# Mutating a minibinder against a Saccharopolyspora primase/polymerase protein

The target is the DNA primase/polymerase bifunctional N-terminal domain-containing protein from Saccharopolyspora, or possibly one domain of it.

Target sequence: MHRSADRWRNTFPGIPAHPAGLTSSRIELRVQAIGFASRGWPVLPGTYPEGDHWTGRRGGQDNGPMPTHRDWQDRLGTNPDEVTSWWTDRPYSLLVATGITVDAIEADADLGRRAASVLRALGFPVPIVATPDGRWYFLTASGGRLYPELAEHGEIRLHGNGSWVPMPPTAYPRGAVHWRVKPEVCAWHLPTPEFVQDAFCTGLDILDNNSPENVAELLAAGR

Starting minibinder: MTTEERMKRLFKESYLLTGYIRAAEEYPEEYGVPPERLEELKRRLEEVKREYFEALAELRREER

This is the structural model for those sequences.
């Protein structure tokens, strides 16, 4: 029995086959962009995959989504009416500018899973975006700085002023950006960057300094 | 000790207490934690959470 893989590939938003096959992805990109802008998350269009390269910016690009215009910081989408037209013709990446209302803490998926597990155990959900290339973005309120011990790790970055985060349903060559934890689950509240970083520190500390004696001592009092 | 260092310690303590209390309630025969001790741990957990957010508020005032 033949698999319908070619038919499924043509409907998969991460690998556009035709301009006509991109219509539903542009509609969803537009809907999400309007939603983010209405919540005060400044949006902007980014480069998008076409075949083996990223397109949508003069001068060519070879890495992940980035703003389509050099003056993007002067053109942020906070007016839903203006934003509506940006996804009419092209399936631009949906980016949120950081450093204004939203910051993001980026980590590789392994570290992200550790921090997310800590947050889940405490009952404090945080919005988390994942990209197909294995990066997780924990969304926070703006205005933080990266702790020196996390900066030394090298795989953890803070995105603030002058940066951006790709948002679902942005397409990548091998998939689409998706929520690990949806903002609706978090009632659209963004935690402080300190809270998220403390979860990262706990996750790292448990694994790097996981001594049965230390855990047993803390928990054995009164047993 | 800095406010940030205290916050990290309180956060970690809250995580460990949360896990222990849940385990003690889910497997009471294995853990054998007396009810009065479990209440003490729950009170400590609430105190640790309160201290964390107080420290966070202090930190944000210091960095203004």
């Amino acid at each position: 029995m033949h698999r319908s893989a070619d038919r499924w590939r043509n409907t998969f938003p991460g690998i556009p086959a035709h301009p006509a096959g991109l219509t539903s992805s542009r509609i969803e990109l537009r809907v999400q962009a309007i939603g983010f802008a209405s919540r005060g998350w400044p949006v902007l269009p980014g480069t998008y995959p076409e075949g083996d390269h990223w397109t949508g910016r003069r001068g060519g690009q070879d890495n992940g989504p980035m703003p389509t215009h050099r003056d993007w910081q002067d053109r942020l989408g906070t007016n839903p009416d203006e934003v509506t037209s940006w996804w009419t013709d092209r399936p631009y990446s949906l980016l949120v500018a950081t450093g204004i209302t939203v910051d993001a803490i980026e980590a590789d998926a392994d570290l992200g899973r550790r921090a997310a597990s800590v947050l889940r155990a405490l009952g404090f959900p945080v919005p988390i975006v994942a990209t197909p290339d294995g990066r997780w973005y924990f969304l926070t309120a703006s205005g933080g700085r990266l702790y020196p011990e996390l900066a030394e790790h090298g795989e953890i970055r803070l995105h603030g002023n002058g940066s951006w985060v790709p948002m679902p349903p942005t397409a990548y060559p091998r998939g689409a950006v998706h929520w690990r934890v949806k903002p609706e689950v978090c009632a659209w509240h963004l935690p402080t960057p300190e809270f998220v970083q403390d979860a990262f520190c706990t996750g790292l500390d448990i694994l790097d300094n996981n001594s049965p004696e230390n855990v047993a001592e803390l928990l054995a009092a009164g047993r | 000790m800095t406010t940030e260092e205290r916050m990290k310690r309180l956060f970690k303590e809250s995580y460990l207490l949360t896990g222990y209390i849940r385990a003690a309630e889910e497997y009471p025969e294995e853990y054998g934690v007396p009810p009065e001790r479990l209440e003490e741990l729950k009170r400590r957990l609430e105190e640790v959470k309160r201290e964390y957010f107080e420290a966070l508020a202090e930190l944000r005032r210091e960095e203004r």

Every structure and every effect on binding described here comes from computation rather than experiment.

## Around the target's Phe195 helix

The binder's Lys8, on helix 1, lies against the target's Tyr147 and Cys201 and forms a salt bridge with its Glu149. Which binds more strongly, Lys8Met or the parent, meaning the best design so far? The parent is predicted to, by a wide margin. The mutant has no reliable pose. Methionine keeps the length but drops the charge, suggesting that the salt bridge matters.

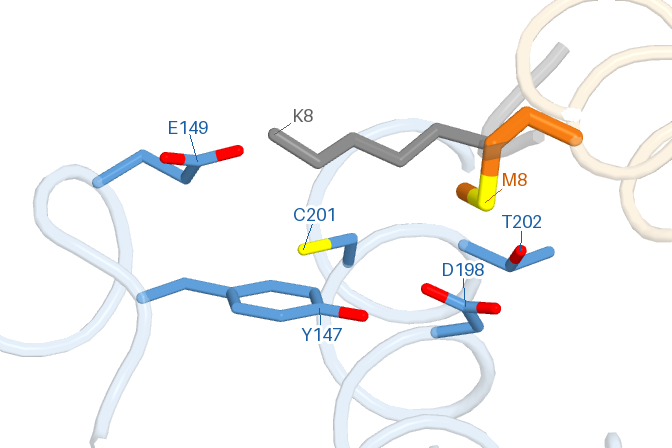
Lys8Met near target Tyr147, Glu149 and Cys201, with the old side chain gray, the new one orange and target residues blue. These views use one predicted model apiece and draw its polar contacts as dashes; the text follows the consensus of the predictions, so the two can differ.

One turn along, the binder's Phe11 nestles among target Val118, Leu122, Phe195, Asp198, Ala199 and Thr202. Does Phe11Tyr cost anything? Yes, predicted binding falls sharply, and the complex cannot be modelled with confidence. This largely hydrophobic pocket may have no room for a hydroxyl.

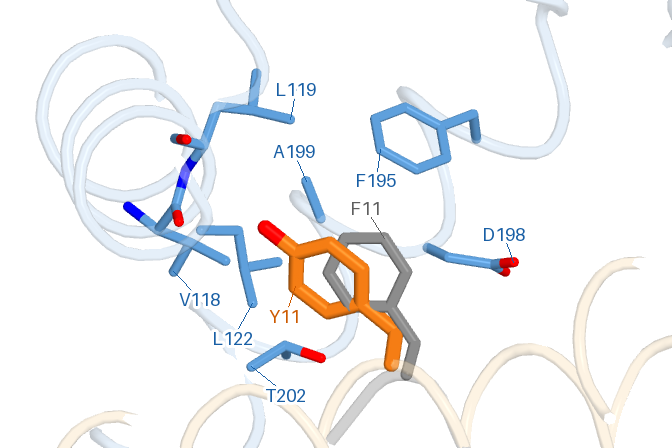
Phe11Tyr laid onto the parent's pose, among target Val118, Leu122, Phe195 and Thr202.

On binder helix 2, Tyr52 touches target Phe195 and Asp198, hydrogen bonding to the latter. How would Tyr52Phe change the interaction? It is predicted to weaken it greatly. No trustworthy pose emerges, but only the hydroxyl is removed, which points to the lost hydrogen bond.

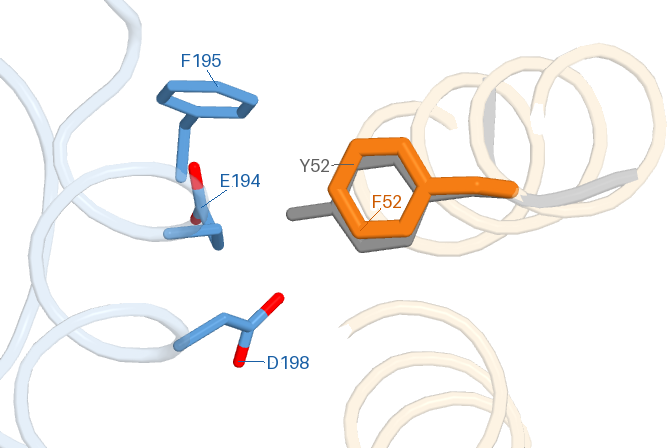
Tyr52Phe laid onto the parent's pose, beside target Phe195 and Asp198.

The binder's Lys12, on helix 1, makes a salt bridge with target Asp205. Gain, loss or no change from Lys12Asp? A large predicted loss. The mutant's placement is uncertain, though exchanging an attractive pair for two negative charges is a likely cause.

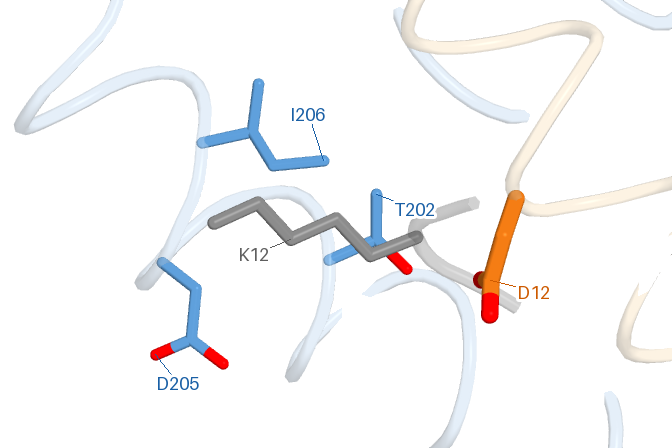
Lys12Asp near target Thr202, Asp205 and Ile206.

## Beside the target's Glu194 and Tyr147

Leu56, on binder helix 2, rests against target Glu194. Does Leu56Lys make a better or a worse binder? A worse one, by prediction, so the starting design remains the parent. Rather than pairing with Glu194, the lysine touches and hydrogen bonds to target Thr192, which apparently fails to replace leucine's packing.

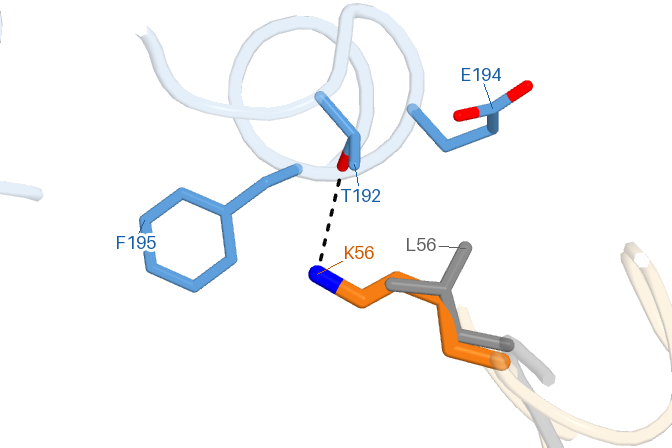
Leu56Lys beside target Thr192, Glu194 and Phe195.

Near the start of binder helix 1, Glu4 only grazes target Arg145 and Tyr147. What would you anticipate from Glu4Arg? The prediction is an improvement, and this mutant becomes the parent. Arg4 lies against target Tyr147 and forms a salt bridge with Glu149 nearby. These gains probably outweigh a loosened contact between binder Leu59 and target Glu194.

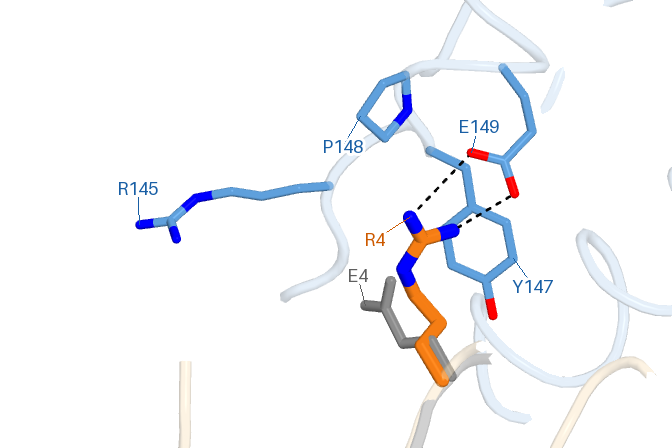
Glu4Arg near target Arg145, Tyr147 and Glu149.

Leu59, late in binder helix 2, now just brushes target Glu194. Which binds more strongly, Leu59Tyr or the parent? The mutant is predicted to, and the new parent carries Glu4Arg/Leu59Tyr. Tyr59 settles against that glutamate, its larger ring presumably spanning a gap that leucine leaves open.

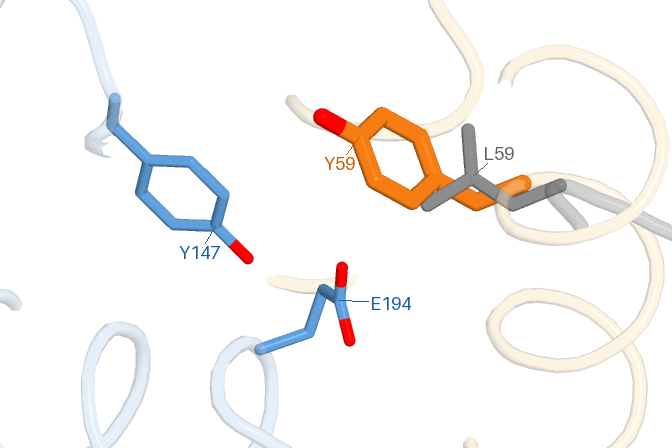
Leu59Tyr beside target Tyr147 and Glu194.

## The target's Leu219 patch and binder helix 2

In this parent, Leu16 on helix 1 contacts target Val215. Does Leu16Ile cost anything? No, predicted binding holds, but without a gain the parent stays. Ile16 keeps that contact and also reaches target Leu218 and Leu219, so either hydrophobic shape seems adequate.

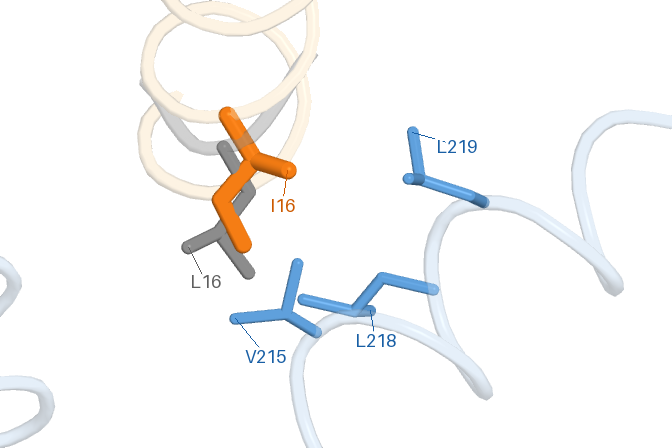
Leu16Ile near target Val215, Leu218 and Leu219.

Arg37, early in binder helix 2, skims target Leu219. How would Arg37Asn change the interaction? It is expected to make little difference, and is not kept. Asn37 has no stable target contact, and the arginine probably had little to contribute.

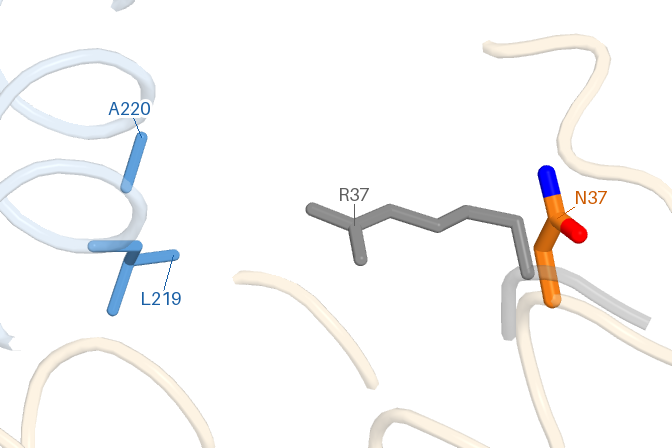
Arg37Asn with target Leu219 and Ala220.

The binder's Leu56 still leans on target Glu194. Gain, loss or no change from Leu56Ile? A predicted loss. Ile56 makes only glancing contact with target Thr192 and Phe195, although binder Tyr59 now reaches target Tyr147. Both replacements at position 56 give up its Glu194 contact, suggesting that leucine's particular shape matters.

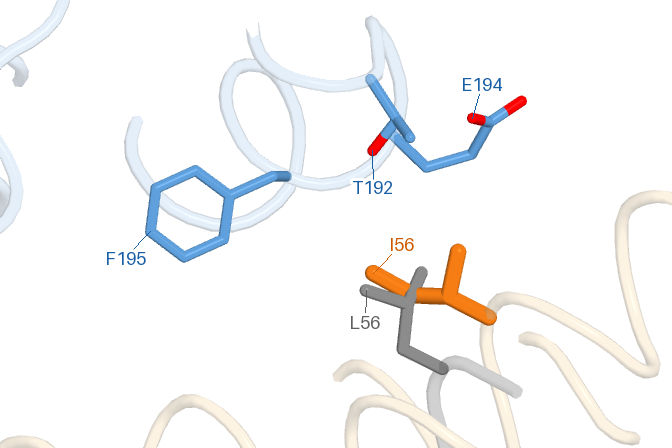
Leu56Ile beside target Thr192, Glu194 and Phe195.

Glu13, on binder helix 1, makes no lasting contact with the target. Is Glu13Phe a better or a worse binder? Neither: it is predicted to be comparable, and the parent stays. Phe13 meets target Leu218 and Leu219, while binder Tyr20 picks up target Val215. Extra packing on this patch appears to be worth little.

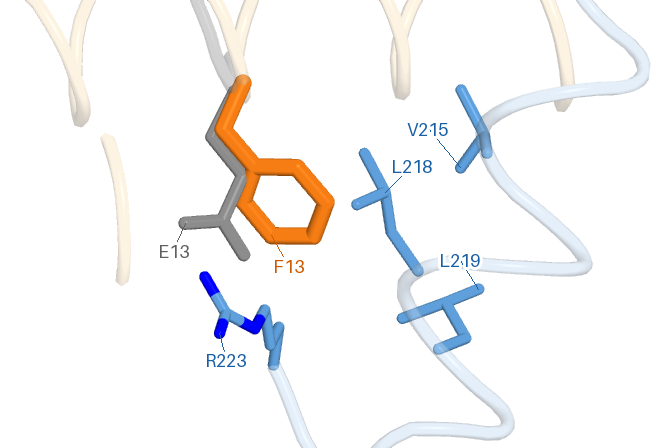
Glu13Phe near target Val215, Leu218 and Leu219.

## The Phe195 pocket and its rim

Phe53, on binder helix 2, sits against target Phe195. What would you expect from Phe53Tyr? Essentially no change is predicted, so Phe53 stays. Tyr53 only brushes target Phe124 and Phe195, while binder Tyr59 gains contact with target Tyr147. The shifts may offset each other, or this position may simply be tolerant.

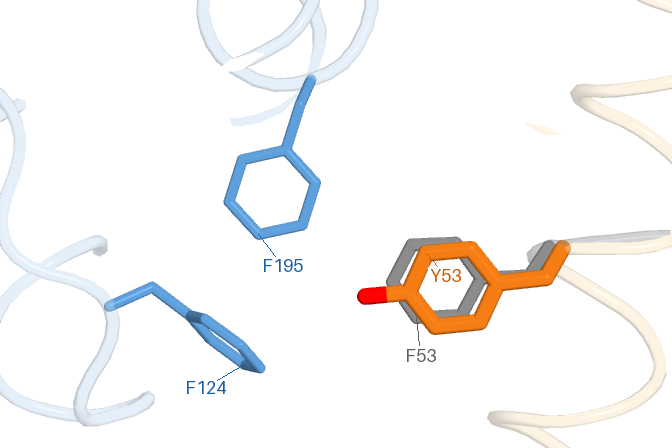
Phe53Tyr beside target Phe124 and Phe195.

The binder's Phe11 fills the pocket that includes target Val118, Leu122 and Phe195. Which binds more strongly, Phe11Asn or the parent? The parent is predicted to be far stronger. Asn11 touches target Asp198 and hydrogen bonds to target Thr202, but loses the hydrophobic contacts.

Elsewhere, binder Thr18 and Lys49 gain contacts with target Ala121 and Leu122, respectively. Binder Met7 leaves target Glu194, and binder Arg22 loses its hydrogen bond to the Ala121 backbone. Taken with Phe11Tyr, this trial suggests that the pocket needs a fully nonpolar occupant of the right size.

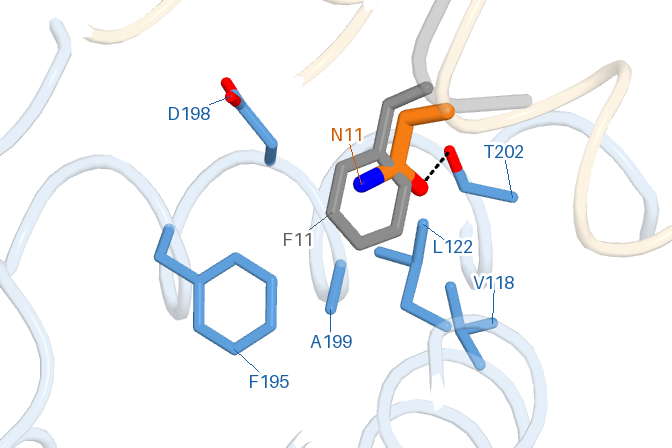
Phe11Asn among target Val118, Leu122, Phe195, Asp198 and Thr202.

## Charged positions on binder helix 1

The parent's Glu13 still has no steady partner on the target. Does Glu13Leu cost anything? No, modelled binding stays level, and the parent is unchanged. Leu13 touches target Leu218, a contact that seems too peripheral to matter.

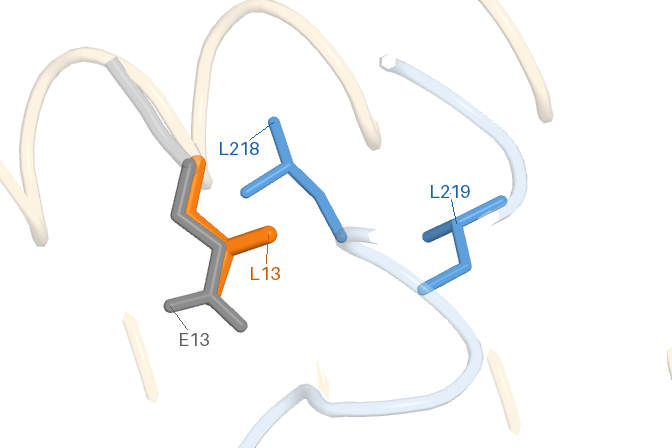
Glu13Leu near target Leu218 and Leu219.

The binder's Lys8 pairs with the target's Glu149 and lies along its Tyr147 and Cys201. How would Lys8Arg change the interaction? Predicted strength stays about the same, so lysine is retained. On the target, Arg8 loses Tyr147, keeps Cys201 and forms salt bridges with Glu149 and Asp205. Set beside Lys8Met, this suggests that positive charge is the main requirement.

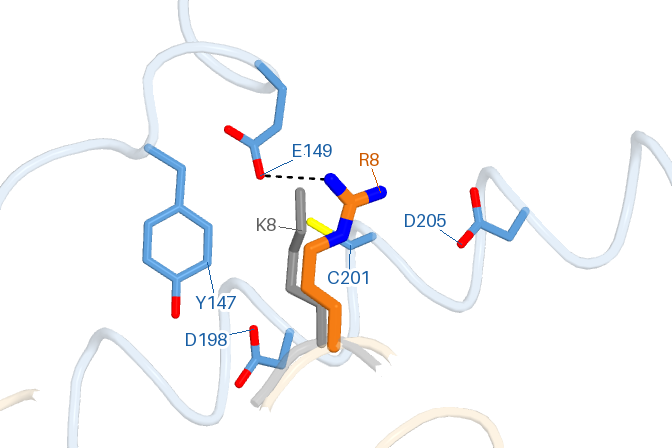
Lys8Arg among target Tyr147, Glu149, Cys201 and Asp205.

Glu13Ala trims the binder's unengaged glutamate to a methyl group. Gain, loss or no change? No change is predicted, and the mutation is not kept. Ala13 makes no consistent contact either, while binder Arg44 replaces binder Tyr20 against target Leu219. With glutamate, phenylalanine, leucine and alanine all comparable, position 13 appears to have little influence.

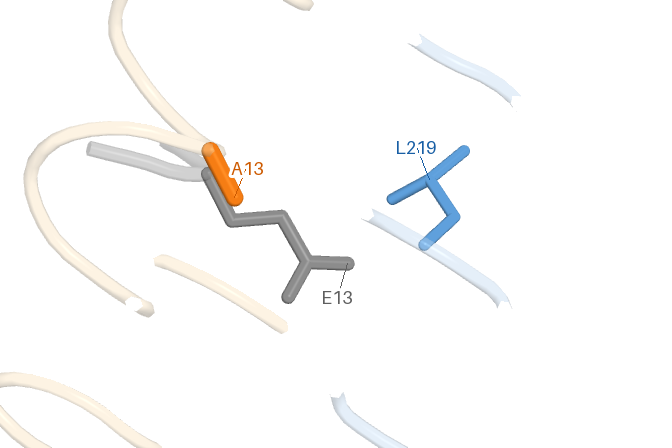
Glu13Ala with target Leu219.

## The interface as a whole

The best design carries Glu4Arg/Leu59Tyr and is predicted to bind far better than the start.

Final sequence: MTTRERMKRLFKESYLLTGYIRAAEEYPEEYGVPPERLEELKRRLEEVKREYFEALAEYRREER

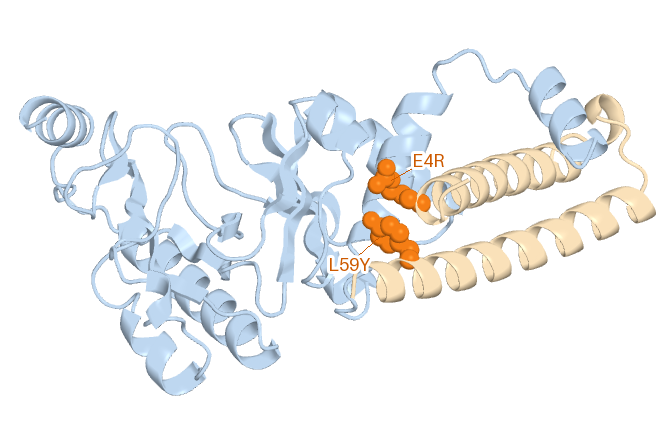
The final complex, with the target pale blue, the binder pale orange and the binder's Arg4 and Tyr59 side chains as orange spheres.

The predictions favor a binder built around Phe11 in the target's hydrophobic pocket, with Tyr52 offering its hydroxyl to target Asp198. Binder Tyr15 also lines that pocket, though no trial tests it. Around this core, they favor positive charges on helix 1: arginine at 4 and lysine or arginine at 8 for target Glu149, and lysine at 12 near target Asp205. On helix 2, leucine at 56 and tyrosine at 59 are preferred against target Glu194.

They argue against a polar group at binder position 11, removing the charge at 8 or the hydroxyl at 52, an acid at 12, and lysine or isoleucine at 56. Positions 13, 16, 37 and 53 tolerate the mutations tried, and added hydrophobic contact with target Leu218 and Leu219 brings no predicted gain.